# Reviewing a minibinder design against calpastatin

The starting design was a 92-residue minibinder directed at a protein annotated as calpastatin from a Rhodospirillaceae bacterium, or possibly one domain of it. All structures and binding effects described here were computed, and none was measured.

Target sequence: MTDFYVKHFVEAHEATIADVLTELRKGKKQSHWMWFIYPIINGLSQSYMGTYYAIGSIAEASAFINHNYLGSNYKQCLEAILQNKHKTCLEILDSKVDDEKLRSSLTLFEDLSSDSLTKETIQICLKHFYEDERCKKTLAFLEKVKTDS

Starting binder sequence: SLEEAMRKFKVRMVKLYSKYGALYFSPDEDLNSTDNSEGAELPKELLKLMRAFWSVQKLHEEGKLSDEQTKKYMEIFEKRFEELAKLLEAQE

The binder met the target with two helices and the loop between them. On helix 1, R7, K10 and K15 formed salt bridges with the target's E14, E11 and D19, respectively. Binder V11 lay against target E11, E14 and A15, and binder V14 against A12, A15 and F36. Further along, binder S18, G21, A22 and F25 hydrogen-bonded to target H32.

The binder's loop placed D28 by target S45 and K101, and D30 by S47 and Y48. On helix 2, L47, M50, R51 and W54 covered the target's Y48, M49 and Y52, while binder E61 paired with target K7.

Each variant was made from the best design so far and compared with it. All swaps were in the binder.

## 1. V11P

V11P greatly reduced predicted binding. Valine had rested against target E11, E14 and A15, but the proline variant could not be placed reliably on the target. Proline lacks the backbone NH that a helix needs for its hydrogen bonds, so it probably distorted helix 1. The starting design stayed.

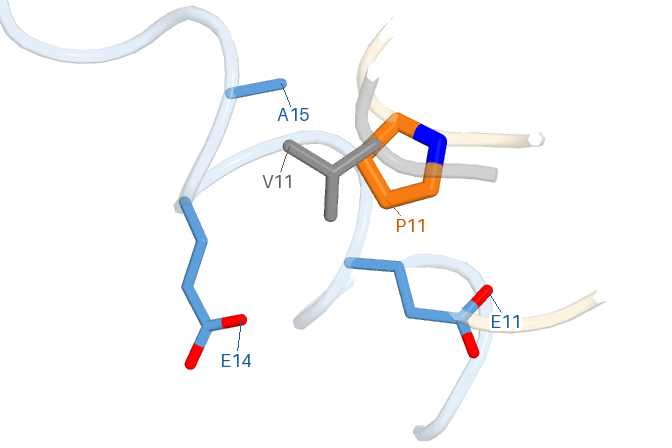
V11P is shown with target E11, E14 and A15, with the old side chain in gray, the new one in orange and the target's residues in blue. In every panel, a dashed line is a polar contact in that particular model; only those that persist from model to model count as bonds in the text.

## 2. E61D

With E61D, the design ranked better. Glutamate on helix 2 had formed a salt bridge with target K7, whereas the shorter aspartate made no consistent contact with the target. That bridge was evidently dispensable, although the contacts did not explain the gain. D61 was carried forward.

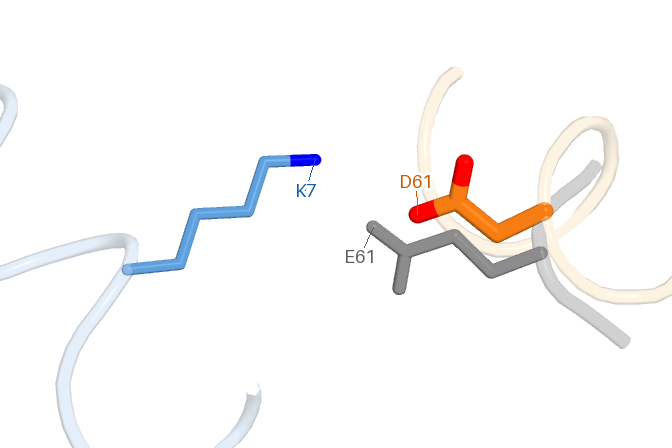
E61D is shown with target K7.

## 3. K10P

The K10P variant was predicted to bind far more weakly. Lysine had lain against target E11 and formed a salt bridge with it, and with proline no dependable complex emerged. The swap removed a charge pair, but disruption of helix 1 was the likelier cause. It was discarded.

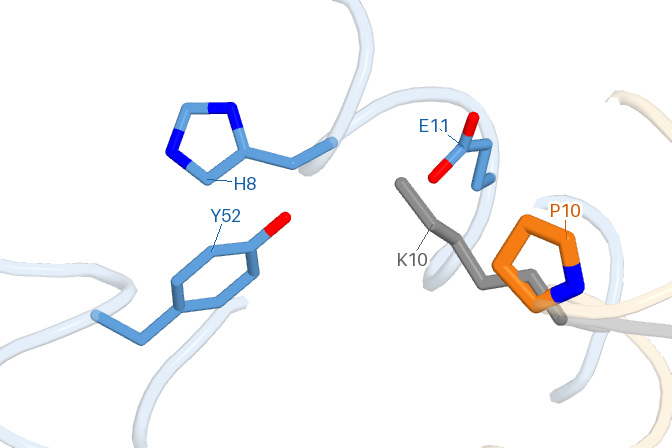
K10P is shown with target H8, E11 and Y52.

## 4. V11W

V11W ranked far worse and was dropped. Valine had fitted against the target helix bearing E11, E14 and A15, while tryptophan left the binder's position uncertain. Its broad, rigid ring system was probably too large for the space between the helices.

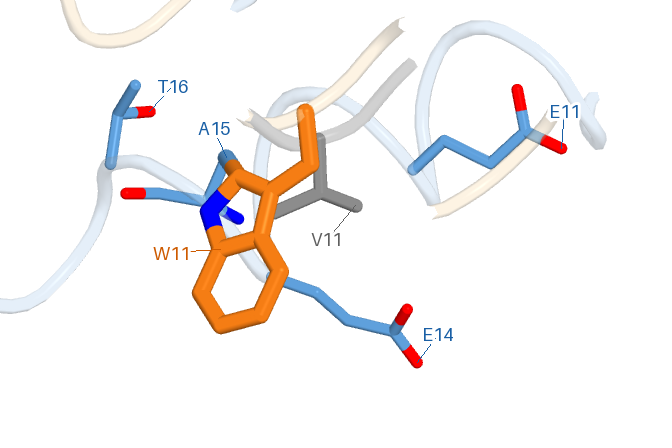
V11W is shown with target E11, E14, A15 and T16.

## 5. D28T and W54F

Together, D28T and W54F made the modelled interaction much weaker. Binder D28 had a hydrogen bond to target S45 and a salt bridge with K101, and binder W54 covered target Y48, M49 and Y52. The variant had no reliable placement. Threonine could not supply the charge and phenylalanine offered less surface, so either swap might have been responsible. Neither was kept.

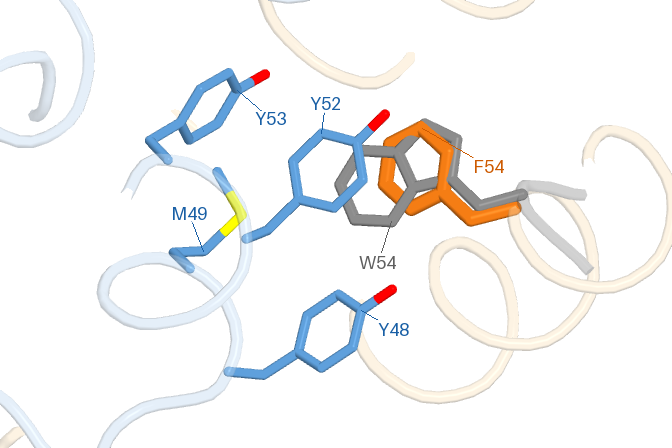
W54F is shown with target Y48, M49, Y52 and Y53.

## 6. K19R and R51Y

The pair K19R and R51Y was expected to reduce affinity sharply. Binder K19 had only grazed target S31, while binder R51 lay against target Y48. No convincing complex formed in the model. A stiff tyrosine may have fitted beside Y48 less well than a flexible chain, but the swap at 19 could not be excluded. Both were rejected.

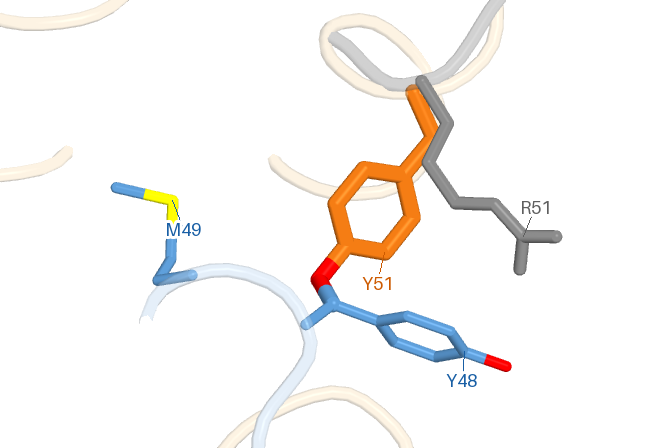
R51Y is shown with target Y48 and M49.

## 7. V11Y

Predicted binding fell steeply with V11Y. Valine's contacts with target E11, E14 and A15 gave way to an uncertain binding arrangement. Along with the tryptophan result, this suggested that the site had little room for an aromatic ring, even one with a polar hydroxyl. Valine stayed.

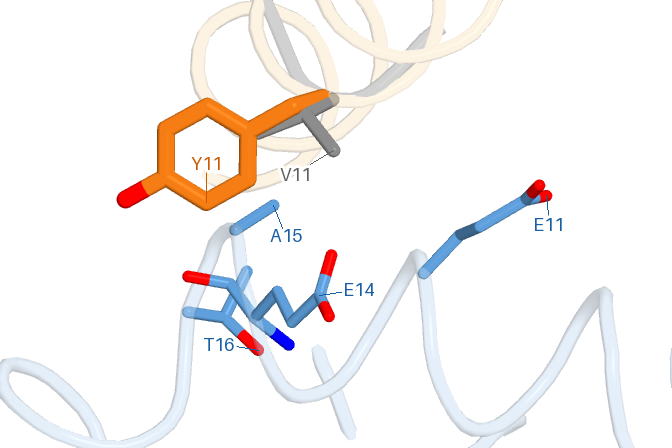
V11Y, laid onto the earlier design's pose, is shown with target E11, E14, A15 and T16.

## 8. A22V

A22V was predicted to weaken binding severely. Alanine, late in helix 1, had sat against target S31 and H32, and the valine variant could not be positioned with confidence. Its extra methyl groups may have crowded this target loop and disturbed the nearby hydrogen bonds to H32. Alanine was retained.

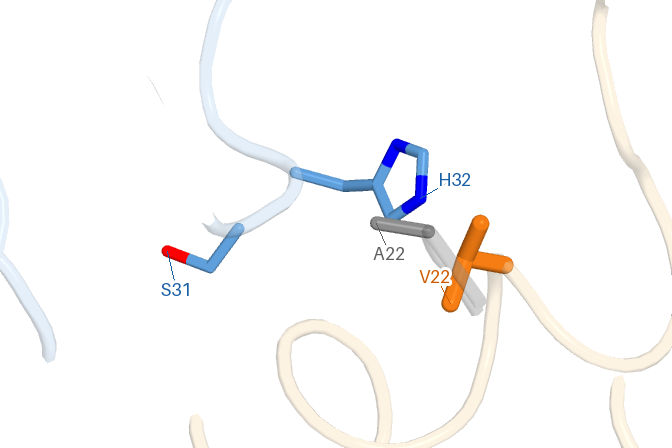
A22V is shown with target S31 and H32.

## 9. D30Q

The design ranked far worse with D30Q, which was set aside. Aspartate in the binder's loop had touched target S47 and Y48 and hydrogen-bonded to the backbone of Y48 and M49. Glutamine gave no trustworthy placement. Backbone NH groups at the start of a helix suit a negative charge, so a neutral amide was plausibly a poorer partner for this stretch.

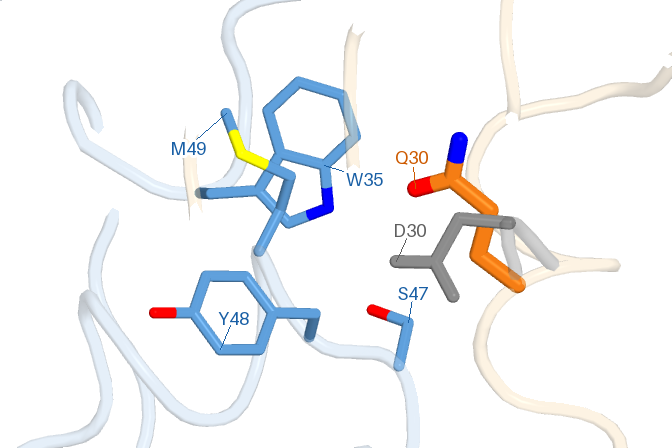
D30Q is shown with target W35, S47, Y48 and M49.

## 10. V11K and R51M

Combining V11K and R51M improved predicted binding. Lysine kept valine's contacts with target E11, E14 and A15 and added a salt bridge with E14. Methionine lay against target Y48, as arginine had. Elsewhere, binder P27 gained contact with target S95, binder V14 lost contact with target A15, and binder D30 lost its hydrogen bond to the target's M49 backbone.

A slender, positive side chain suited the acidic helix, and an uncharged, flexible one suited the tyrosine ring, but the gain could not be assigned to either alone. Both were carried forward.

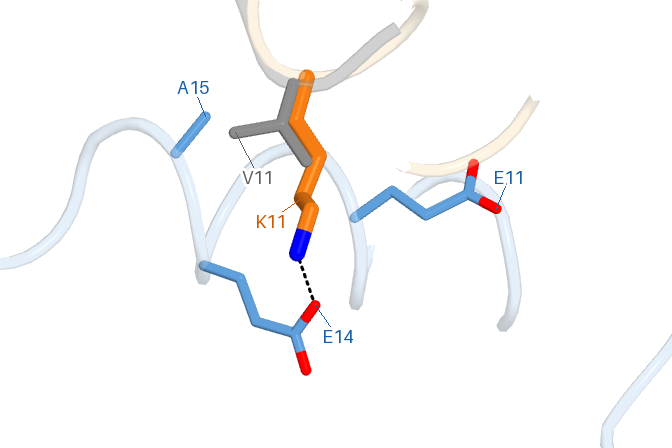
V11K is shown with target E11, E14 and A15.

## 11. K11R and Q57M

K11R with Q57M led to a far weaker modelled interaction. Binder K11 had lain along target E11, E14 and A15 and paired with E14, while binder Q57 only brushed target Y52. The variant found no dependable position. Arginine preserved the charge, but its wider tip may have fitted poorly, or methionine may have disturbed the area around Y52. Neither swap was kept.

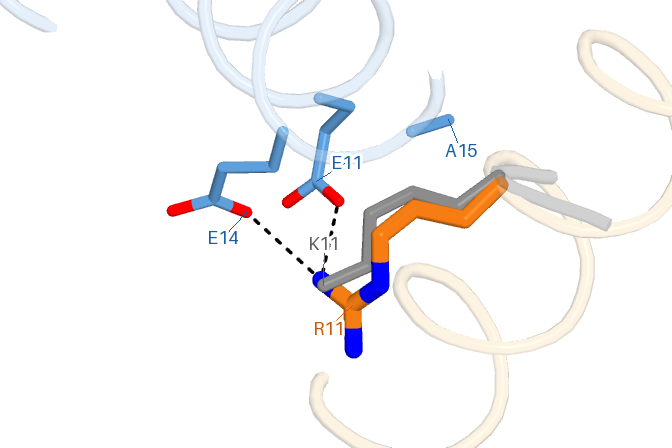
K11R is shown with target E11, E14 and A15.

## 12. G21S

G21S was expected to enhance affinity. In the best design so far, glycine made only slight contact with target H32, and serine lightly touched both H32 and W35. Elsewhere, binder W54 gained a hydrogen bond to target Y52. Serine may have steadied helix 1 by restricting the backbone while adding little bulk, though its own contacts offered little explanation. S21 was carried forward.

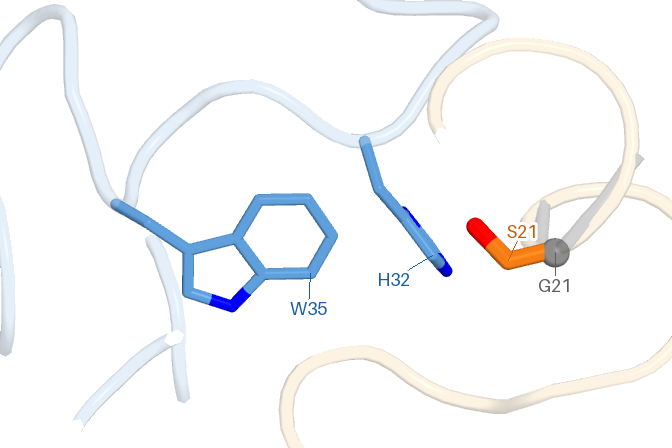
G21S is shown with target H32 and W35.

## 13. V14I and D30E

Predicted binding was essentially unchanged by V14I and D30E. Isoleucine contacted target A12 and F36, as valine had. Glutamate kept aspartate's contact with target S47 and its bond to the Y48 backbone, adding hydrogen bonds to S47 and the M49 backbone and contact with Y48 and M49.

Binder D28 gained a hydrogen bond to target W35 and contact with S47. However, binder K15 lost its bond to the target's A15 backbone, and binder L47 lost contact with target Y48. Since glutamate and glutamine are similar in length, charge seemed to matter more than reach at position 30. The pair was not adopted.

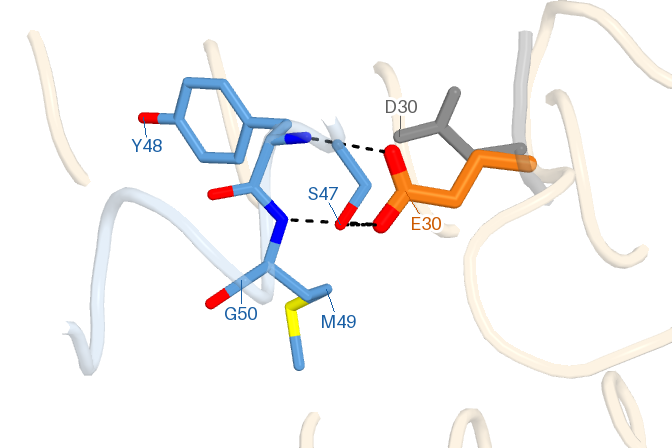
D30E is shown with target S47, Y48, M49 and G50.

## 14. K15Y

The K15Y variant ranked about the same. Lysine had formed a salt bridge with target D19 and a hydrogen bond to the A15 backbone. Tyrosine instead rested on A15 and hydrogen-bonded to D19, apparently an even exchange. This position seemed to have room for a ring and no strict need for charge. Lysine stayed.

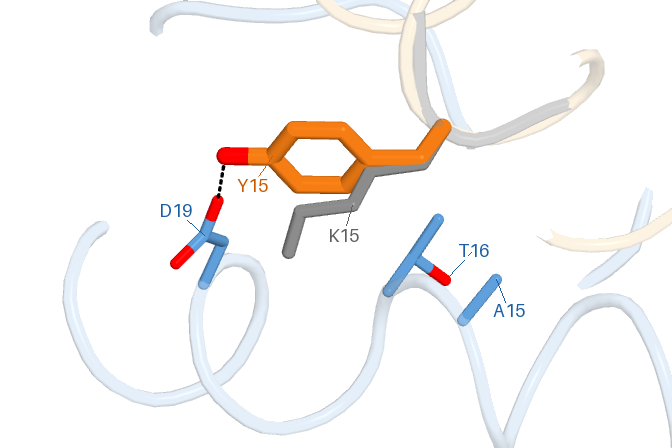
K15Y is shown with target A15, T16 and D19.

## 15. K10V and D30E

K10V and D30E together left expected affinity about level. Valine still touched target E11 but could not form lysine's salt bridge. Glutamate again extended its contacts across target S47, Y48 and M49, and binder D28 again reached W35 and S47, while binder L47 lost contact with Y48.

The tolerance of valine supported the view that proline had harmed position 10 through the backbone, although D30E could have masked a cost. Neither swap was carried forward.

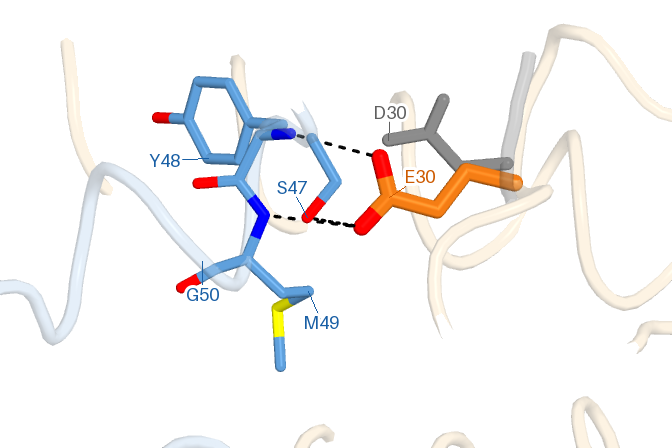
D30E is shown with target S47, Y48, M49 and G50.

## 16. S18D

With S18D, predicted binding was greatly reduced. Serine had hydrogen-bonded to the backbone of target H32 through both its own backbone and its side chain. The aspartate variant had no reliable binding position. A carboxylate is larger than a hydroxyl and cannot normally donate a hydrogen bond, so it probably fitted this close approach badly. Serine was retained.

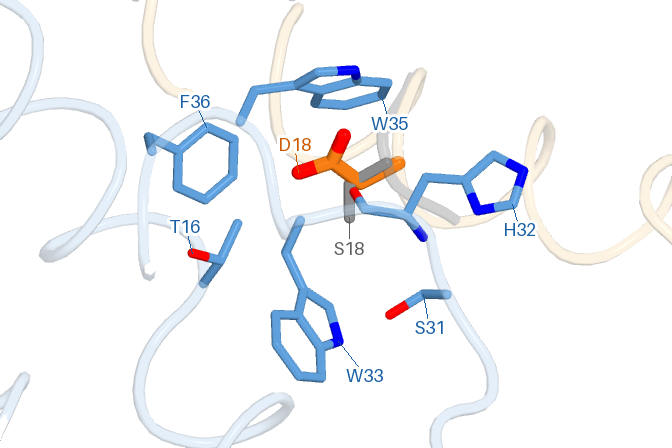
S18D, laid onto the earlier design's pose, is shown with target T16, S31, H32, W33, W35 and F36.

## 17. K11I

K11I made no clear difference to the modelled interaction. Isoleucine lay against target E11, E14 and A15 without lysine's salt bridge to E14, and binder V14 regained contact with target A15. Nonpolar contact apparently could stand in for the charge pair, which cautioned against crediting the gain in variant 10 to that bridge alone. Lysine stayed.

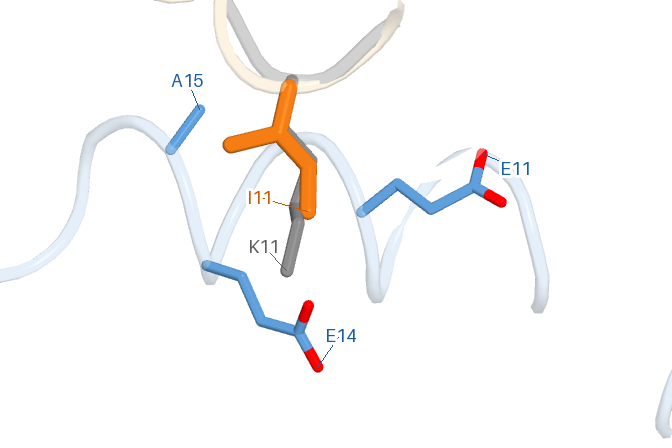
K11I is shown with target E11, E14 and A15.

## The best design and what the target favors

The best design overall was variant 12, carrying V11K, G21S, R51M and E61D. It ranked far better than the start, and its interface was predicted with confidence.

Final binder sequence: SLEEAMRKFKKRMVKLYSKYSALYFSPDEDLNSTDNSEGAELPKELLKLMMAFWSVQKLHDEGKLSDEQTKKYMEIFEKRFEELAKLLEAQE

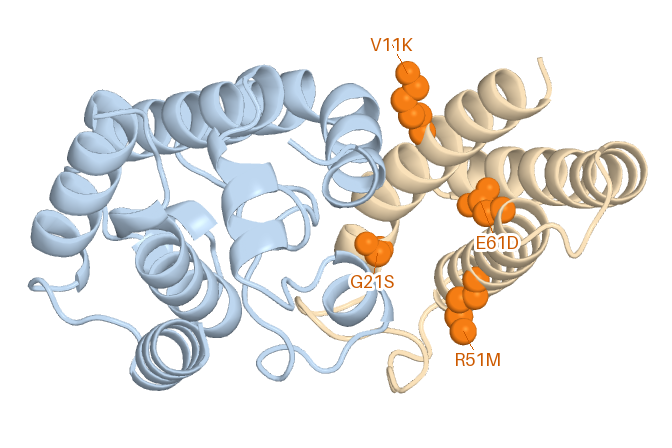
The whole final complex is shown with the target in pale blue, the binder in pale orange and the side chains that differ from the start as orange spheres.

Along the target's E11 to D19 stretch, the predictions favored an unbroken binder helix, without proline at 10 or 11. Binder R7, K10, K11 and K15 met the target's acidic residues, while V14 lay against target A12 and F36. Position 11 accepted lysine, isoleucine or valine but not tryptophan or tyrosine. Position 15 accepted lysine or tyrosine, both able to bond to target D19.

Around target H32, the predictions favored small side chains: serine at binder 18 and 21 and alanine at 22, with aspartate at 18 and valine at 22 best avoided. In the binder's loop, they favored an acid over glutamine at 30, facing the backbone near target Y48. Binder D28 held its pairing with target K101, though it was never changed alone.

The target's Y48, M49 and Y52 patch was covered by largely nonpolar side chains: binder Y17, L47, M50, M51 and W54. Aspartate was preferred at binder 61, despite losing the bridge to target K7. The swaps K11R, K19R, D28T, R51Y, W54F and Q57M remained suspect, having appeared only in pairs that ranked far worse. Overall, the predictions favored an intact helix and side chains sized to their sites over simply adding contacts or salt bridges.